Substitutions in a nanobody against a bacterial Dabb family protein

The target is a bacterial protein of the Dabb family, and the sequence used here may be a single domain of it. The binding site lies mainly in its C-terminal portion, where helices lead into a long loop. The binder is a 114-residue nanobody. All structures and outcomes below are model-based predictions, and none has been tested in an experiment.

Target sequence: MIYHQVRLALRPDAPADQVQHVLGLMRELGDKLDVVEYHLVGRDLSDDFEYGAIYALKDVDAYRTYMYDPLHRQIDSLGLPLVANMTSHDLTDDPDPEIDAKIAQVHSDRFTDHPELLDLVGGLGSYEGSGVPDGDAPKSA

Starting nanobody: QVQLVESGGGLVQVGGSLRLSCVVSGSINVLLKIGWYRQAPGKRREMVADIFIGGNTNYAGSVKGRFTISRDNAKKTSYLQMNNVKPEDTGVYYCRLNFFGTYWGQGTQVTVSS

Predicted structure:
């Protein structure tokens, strides 16, 4: 299983109705796709984030199907302009020692296939990825 | 599958300049966040600078105004321009890539001499 998790901090000027619309699309994505075994879209109870989501996916093939769905791209197009900062985090019990590299390859392929996503992601203040310990590094905003 | 190769390290005099390069090769096509860390003998590895794909930069307070990070996406390369170097800048400089995971280079030695 791969538990794909996102945490979203909104821009101060993000319209509330547009935010709720995108959260609705994120729920619809979880309801629509057979590869999504469980999903949750809701409030993040931290001081740093406002909303988040979890999508449970069986394996890397399911993860790729989820990431490549046209509704996921629509969510990116409508949602990323509303977001100031986000995190993307994958938690797994899969014993494959290469699963992190395979997940990274899904993302690399997706940016290659849809280069407009680079502009959307580049507009974020920050984007912290899965498996990134900051060790002795300064925390980013 | 992914390799980070640092170059440009060496001996430099106090007040001098040095330019480090990090070339990323392999299956990752996008440098989401790339940066430089350093480790002096007997100290922990510390962040020096990083640059996000959107162009935002971050610097350690000890190097701000002296060092400049840049990137060339077409070459999959990051540069660290080190100006007005000080003895405390001596150490091994490591390239770090953040792309849905963390990747490190082997390091390049920078030695600042009087």
């Amino acid at each position: 299983m791969i538990y794909h998790q996102v945490r979203l901090a909104l821009r101060p000027d993000a319209p509330a109705d547009q935010v709720q619309h995108v959260l609705g699309l994120m729920r619809e994505l979880g309801d629509k796709l057979d590869v999504v075994e469980y999903h949750l879209v809701g409030r993040d109870l931290s001081d740093d984030f406002e909303y988040g989501a979890i999508y449970a996916l069986k394996d890397v093939d399911a993860y790729r199907t989820y990431m490549y769905d046209p509704l996921h791209r629509q969510i990116d197009s409508l949602g990323l302009p509303l977001v100031a900062n986000m995190t993307s985090h994958d938690l797994t019990d899969d014993p494959d020692p290469e699963i992190d590299a395979k997940i990274a390859q899904v993302h690399s392929d997706r940016f290659t296939d849809h280069p407009e996503l680079l502009d959307l992601v580049g507009g974020l203040g920050s984007y912290e990825g899965s498996g990134v310990p900051d060790g002795d590094a300064p925390k980013s905003a | 599958q992914v390799q980070l190769v640092e170059s440009g390290g060496g001996l430099v005099q106090v007040g001098g300049s040095l330019r480090l390069s990090c070339v990323v090769s392999g299956s990752i096509n996008v440098l989401l966040k790339i940066g430089w860390y350093r480790q002096a003998p007997g100290k922990r590895r510390e962040m020096v600078a990083d640059i996000f794909i959107g162009g935002n930069t971050n610097y350690a307070g000890s190097v701000k105004g002296r060092f400049t990070i840049s990137r060339d996406n077409a070459k999959k390369t990051s540069y660290l321009q080190m100006n007005n170097v000080k003895p405390e800048d001596t150490g091994v400089y490591y390239c770090r890539l953040n792309f849905f995971g963390t990747y490190w280079g082997q390091g390049t030695q920078v030695t600042v001499s009087s």

Residues are numbered sequentially along each chain, without an antibody numbering scheme. Each round makes substitutions in the incumbent, the best design so far, and is judged against it.

Round 1. L32F alters CDR1, where Leu32 packs against the target's Tyr127. The substitution has no real effect on predicted binding. The new ring keeps that contact and reaches the target's Phe111 and Val121, while the binder's Tyr37 gains a hydrogen bond to target Asp134 and its Phe52 loses target Gly122. There seems to be room for an aromatic ring, but no net benefit. Leucine stays.

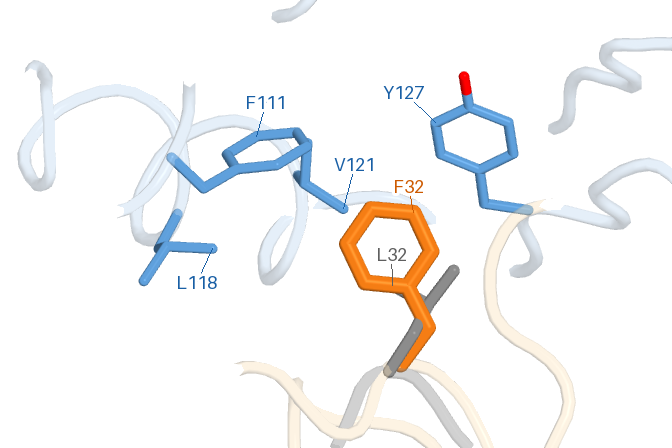
L32F with target Phe111, Leu118, Val121 and Tyr127, showing the old side chain in gray, the new one in orange and target residues in blue. Throughout, dashed lines are the polar contacts of just the one model drawn; only those that persist from model to model count as bonds in the text.

Round 2. N98D/F100L changes CDR3. Asn98 has no steady partner, whereas Phe100 lies against the target's Ser88, His107, Phe111 and Tyr127. The predicted verdict is a large loss, and the pair is dropped. No reliable bound arrangement emerges. Removing a well-packed ring could be responsible, as could adding a negative charge near an acidic target loop.

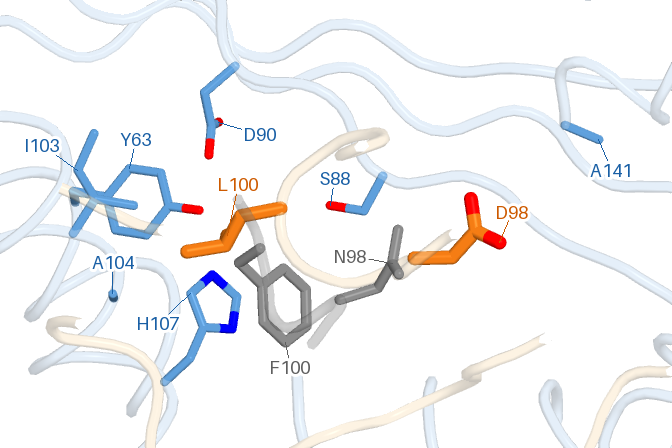
N98D/F100L with target residues including Ser88, Asp90, Ala104 and His107.

Round 3. N29Y replaces a CDR1 asparagine that hydrogen-bonds to the target's Thr112 and makes a backbone hydrogen bond with its Ser108. The computed outcome is a loss of binding. The nanobody can no longer be placed with confidence, perhaps because tyrosine is too bulky so close to the helix. Asn29 is retained.

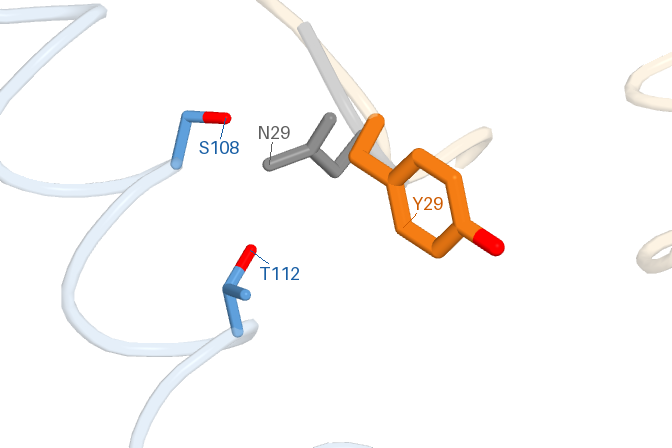
N29Y beside target Ser108 and Thr112.

Round 4. N56H/T102W changes two peripheral residues: Asn56 in CDR2 grazes the target's Leu124 and Gly125, and Thr102 in CDR3 grazes its Val132. Predicted binding stays put. His56 packs against target Gly125 and hydrogen-bonds to its backbone, while Trp102 only brushes target Gly135. Such contacts at the rim may be too exposed to add much, and neither substitution is kept.

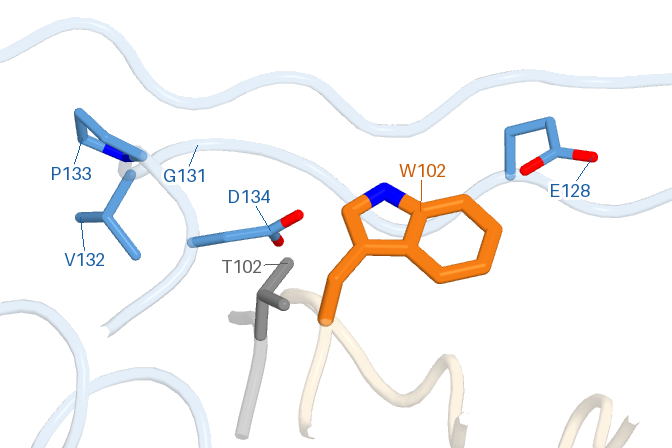
T102W near the target loop residues Glu128, Gly131, Val132, Pro133 and Asp134.

Round 5. N29T returns to the asparagine bonded to the target's Ser108 and Thr112. It leaves predicted binding about the same. Thr29 makes neither hydrogen bond and only skims target Ser108, so those bonds appear dispensable. Together with round 3, this suggests that a compact side chain matters more here. The incumbent stands.

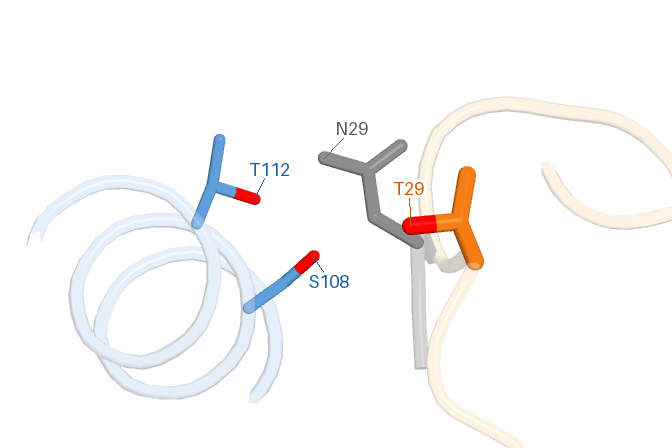
N29T beside target Ser108 and Thr112.

Round 6. N98T alone replaces the CDR3 asparagine that lacks a steady target contact. The modelled verdict is a loss, with no dependable placement of the nanobody. Contacts do not explain this, although a β-branched residue might alter the shape of CDR3. The substitution is discarded.

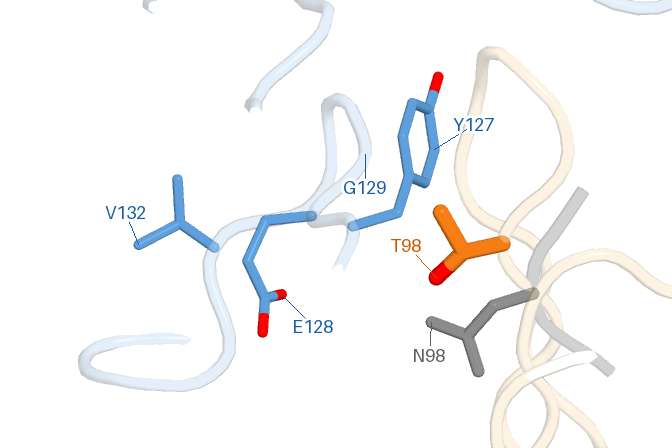
N98T with target Tyr127, Glu128, Gly129 and Val132.

Round 7. S27T/F100W changes CDR1 and CDR3 together. Ser27 hydrogen-bonds to the target's Gln105 and, through backbone, Ser108, while Phe100 rests on its Ser88, His107, Phe111 and Tyr127. The outcome is a predicted gain in binding. Thr27 preserves both bonds. Trp100 keeps the old packing, extends it to target Ala104, and forms hydrogen bonds with target Ser88 and His107. An indole offers a broader surface and an NH group, which plausibly suits this partly polar patch, though neither substitution is tested alone. Both enter the new incumbent.

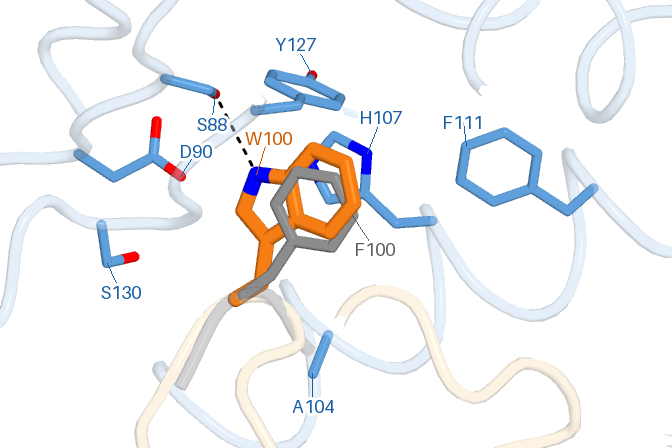
F100W among target Ser88, Ala104, His107, Phe111 and Tyr127.

Round 8. N98T is tried again, now alongside Thr27 and Trp100, with Asn98 still lacking a steady partner. Predicted binding holds roughly level. The nanobody shifts, Thr98 packs against the target's Val132 and Pro133, and Trp100 forms a backbone hydrogen bond with target Gly131. Losses include the salt bridge from the binder's Lys33 to target Glu128. The contrast with round 6 suggests that a substitution's cost depends on the rest of the interface. Asn98 stays.

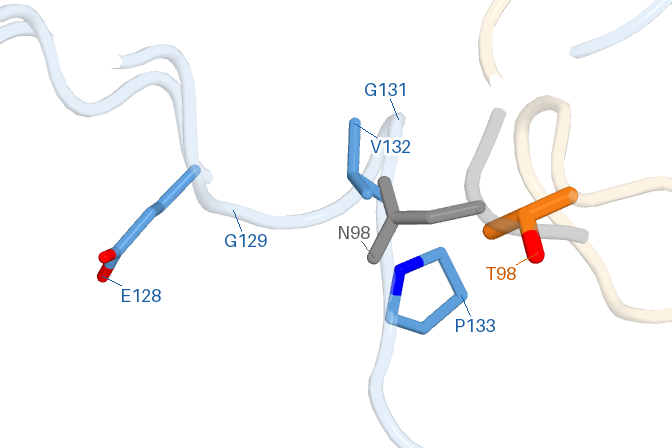
N98T with target Glu128, Gly129, Gly131, Val132 and Pro133.

Round 9. F99V shrinks the CDR3 residue that sits against the target's His107, Ser108 and Phe111. It sharply weakens predicted binding, and no convincing complex is found. Valine is probably too short to cover this face of the helix, and it cannot make ring-to-ring contacts. Phe99 is retained.

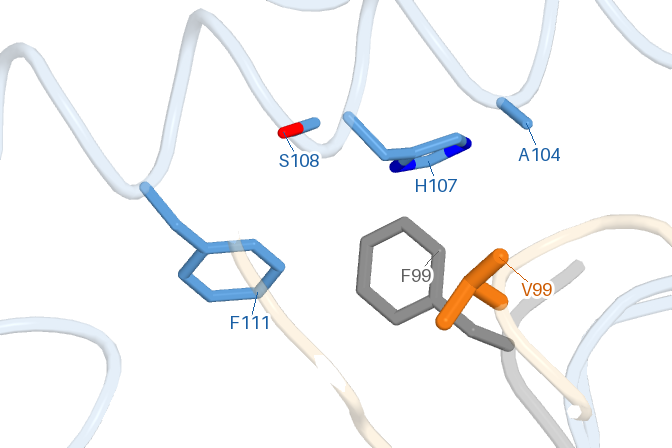
F99V facing target Ala104, His107, Ser108 and Phe111.

Round 10. V30L/R96N replaces Val30 in CDR1, which packs against the target's Phe111 and Leu118, and Arg96 in CDR3, which forms a salt bridge with its Asp134. The predicted verdict is a large loss. Leu30 keeps both partners, but Asn96 finds no lasting contact. Losing the positive charge beside the acidic loop is the likelier cause, although the leucine cannot be cleared. Neither is kept.

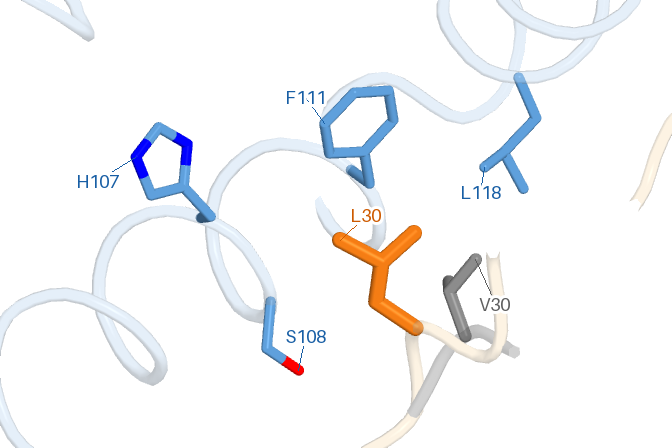
V30L with target His107, Ser108, Phe111 and Leu118.

Round 11. T27N/F99I alters two contacts with the same target helix: Thr27 bonds to Gln105 and Ser108, and Phe99 covers His107, Ser108 and Phe111. The outcome is a large loss of predicted binding, with the nanobody's position left uncertain. As in round 9, a branched aliphatic residue may be a poor replacement for the ring, but Asn27 could also contribute. The incumbent stands.

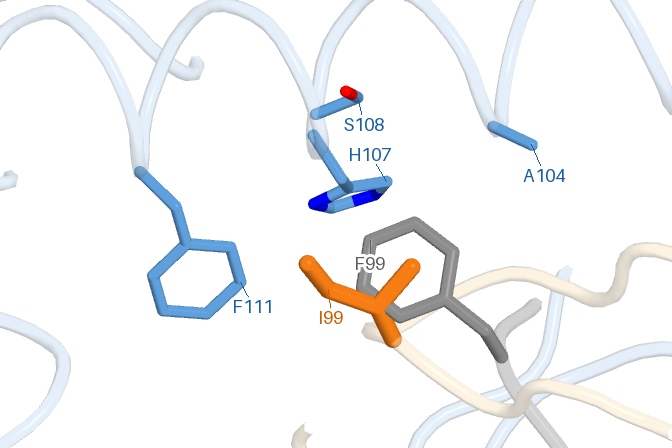
F99I facing target Ala104, His107, Ser108 and Phe111.

Round 12. V30H/T102S replaces Val30, which rests on the target's Phe111 and Leu118, and Thr102, which just reaches its Val132. Predicted binding goes up by a large margin. His30 keeps the valine's partners and also packs against target Ser108 and Thr112, hydrogen-bonding to the backbone of the former and to the latter. Ser102 only brushes target Pro133. Elsewhere the binder's Ile53 gains target Leu118, its Asn29 loses the bond to target Thr112, and its Phe52 loses some packing. A polar ring seems well matched to this boundary between hydrophobic and hydroxyl-bearing residues, though a share for Ser102 cannot be excluded. Both are carried forward.

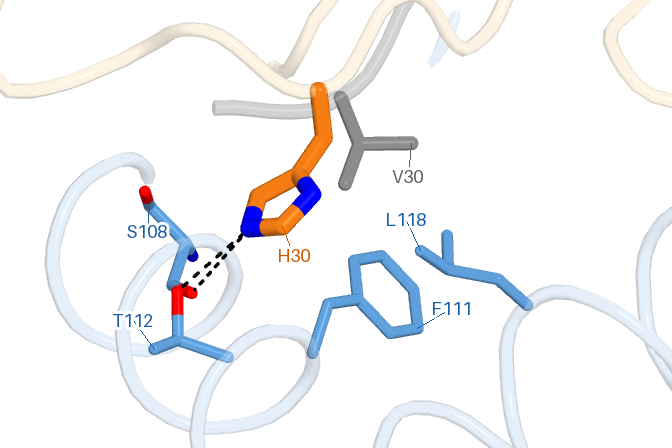
V30H among target Ser108, Phe111, Thr112 and Leu118.

Round 13. N56Y/G101A enlarges Asn56, in slight contact with the target's Leu124 and Gly125, and Gly101 in CDR3, in slight contact with its Ser130 and Pro133. The pair greatly weakens predicted binding. Tyr56 has no steady partner and Ala101 keeps the same light contacts, while the binder's Phe99 and Trp100 even gain some packing. The contacts do not account for the loss; CDR3 may need a backbone conformation that glycine adopts most easily. Both are dropped.

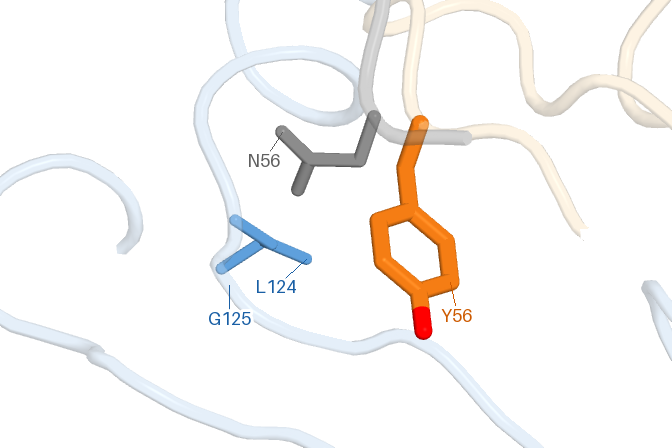
N56Y near target Leu124 and Gly125.

Round 14. L32I/G101F changes Leu32, which now packs against the target's Tyr127, Gly131 and Val132, and the glycine near its Ser130 and Pro133. The computed verdict is a large loss. Ile32 touches target Phe111 and Tyr127, and Phe101 meets target Asp100, Ile103 and Ser130. The nanobody moves, gaining contacts elsewhere but losing backbone hydrogen bonds from its Thr27 to target Gln105 and its His30 to target Ser108. The added bulk may lever CDR1 away from the helix. Neither substitution is kept.

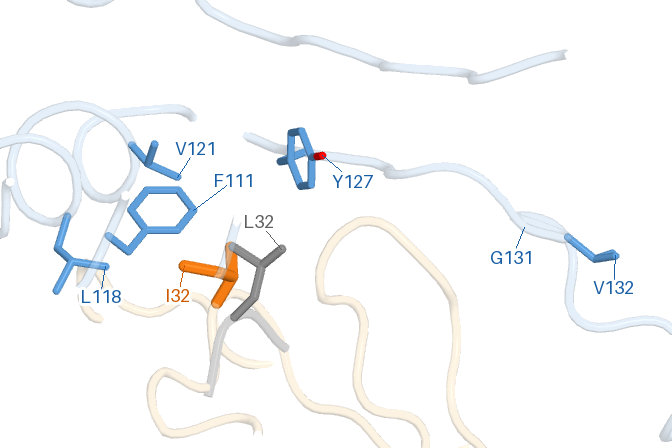
L32I with target Phe111, Val121, Tyr127, Gly131 and Val132.

Round 15. L32A trims the leucine that contacts the target's Tyr127, Gly131 and Val132. The outcome is a large loss of predicted binding, and no trustworthy complex results. Since phenylalanine was tolerated in round 1, this position probably needs enough hydrophobic bulk to reach the target loop. Leu32 stays.

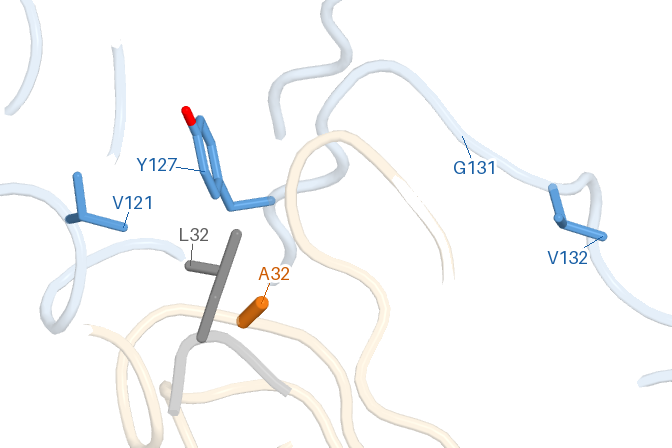
L32A with target Val121, Tyr127, Gly131 and Val132.

Round 16. I28F/G101F replaces Ile28 in CDR1, which packs against the target's Ala104, and again the glycine near its Ser130 and Pro133. Predicted binding goes down steeply. Phe28 keeps the Ala104 contact, and Phe101 again meets target Asp100, Ile103 and Ser130. The nanobody shifts, gains polar contacts with target Glu128, and loses the same two CDR1 hydrogen bonds as in round 14. This repetition implicates the shared G101F, without isolating it. The incumbent stands.

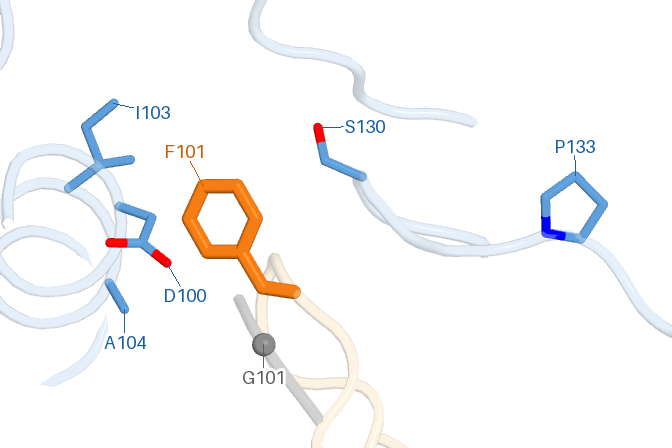
G101F with target Asp100, Ile103, Ala104, Ser130 and Pro133.

Round 17. I53V removes one carbon from a CDR2 residue that packs against the target's Leu118. It improves predicted binding. Val53 has the same partner, so the contacts offer no explanation, though the shorter side chain may fit more comfortably. The substitution is kept.

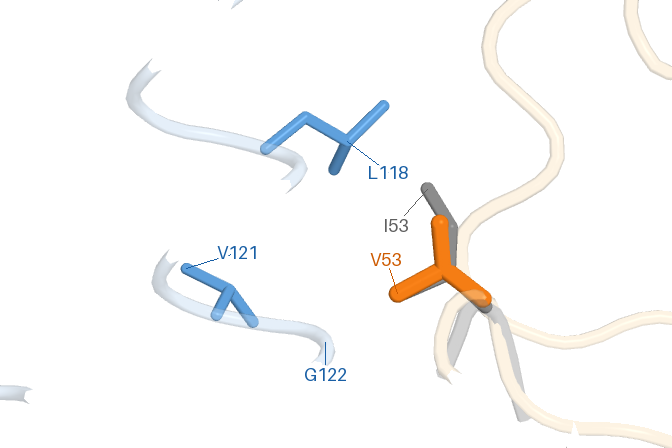
I53V beside target Leu118, Val121 and Gly122.

The best design overall is this last incumbent, carrying S27T/V30H/I53V/F100W/T102S. It is predicted to bind far better than the starting nanobody, and its interface is modelled with confidence.

Final nanobody: QVQLVESGGGLVQVGGSLRLSCVVSGTINHLLKIGWYRQAPGKRREMVADIFVGGNTNYAGSVKGRFTISRDNAKKTSYLQMNNVKPEDTGVYYCRLNFWGSYWGQGTQVTVSS

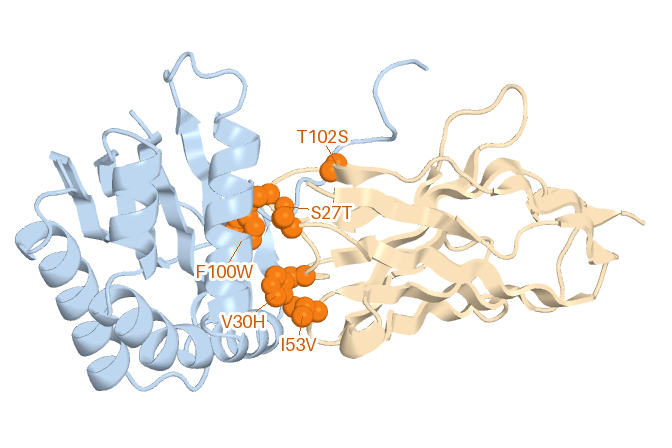
The whole final complex, with the target in pale blue, the binder in pale orange and the side chains that differ from the start as orange spheres.

The predictions favor a binder that covers the target helix around His107, Ser108 and Phe111 with rings: phenylalanine at position 99, and rings that can also hydrogen-bond at 30 and 100, here histidine and tryptophan. A small hydroxyl-bearing residue at 27 bonds to target Gln105. Beside this core, the binder's Val53 meets target Leu118, and its Phe52 covers target Val121, Gly122 and Tyr127.

Along the target's loop, the predictions favor a sizeable hydrophobic residue at binder position 32, against target Gly131 and Val132, and positive side chains nearby. In the final model the binder's Lys33 pairs with target Asp134, while its Arg96 and Asn98 hydrogen-bond to the loop backbone.

The predictions argue against valine at binder position 99, alanine at 32 and tyrosine at 29. With less certainty, because these substitutions came in pairs, they also argue against isoleucine at 99, leucine at 100, aspartate at 98, removing the charge at 96, or putting a side chain on Gly101. Larger residues at the rim positions 56 and 102 bring no predicted benefit in the combinations tried.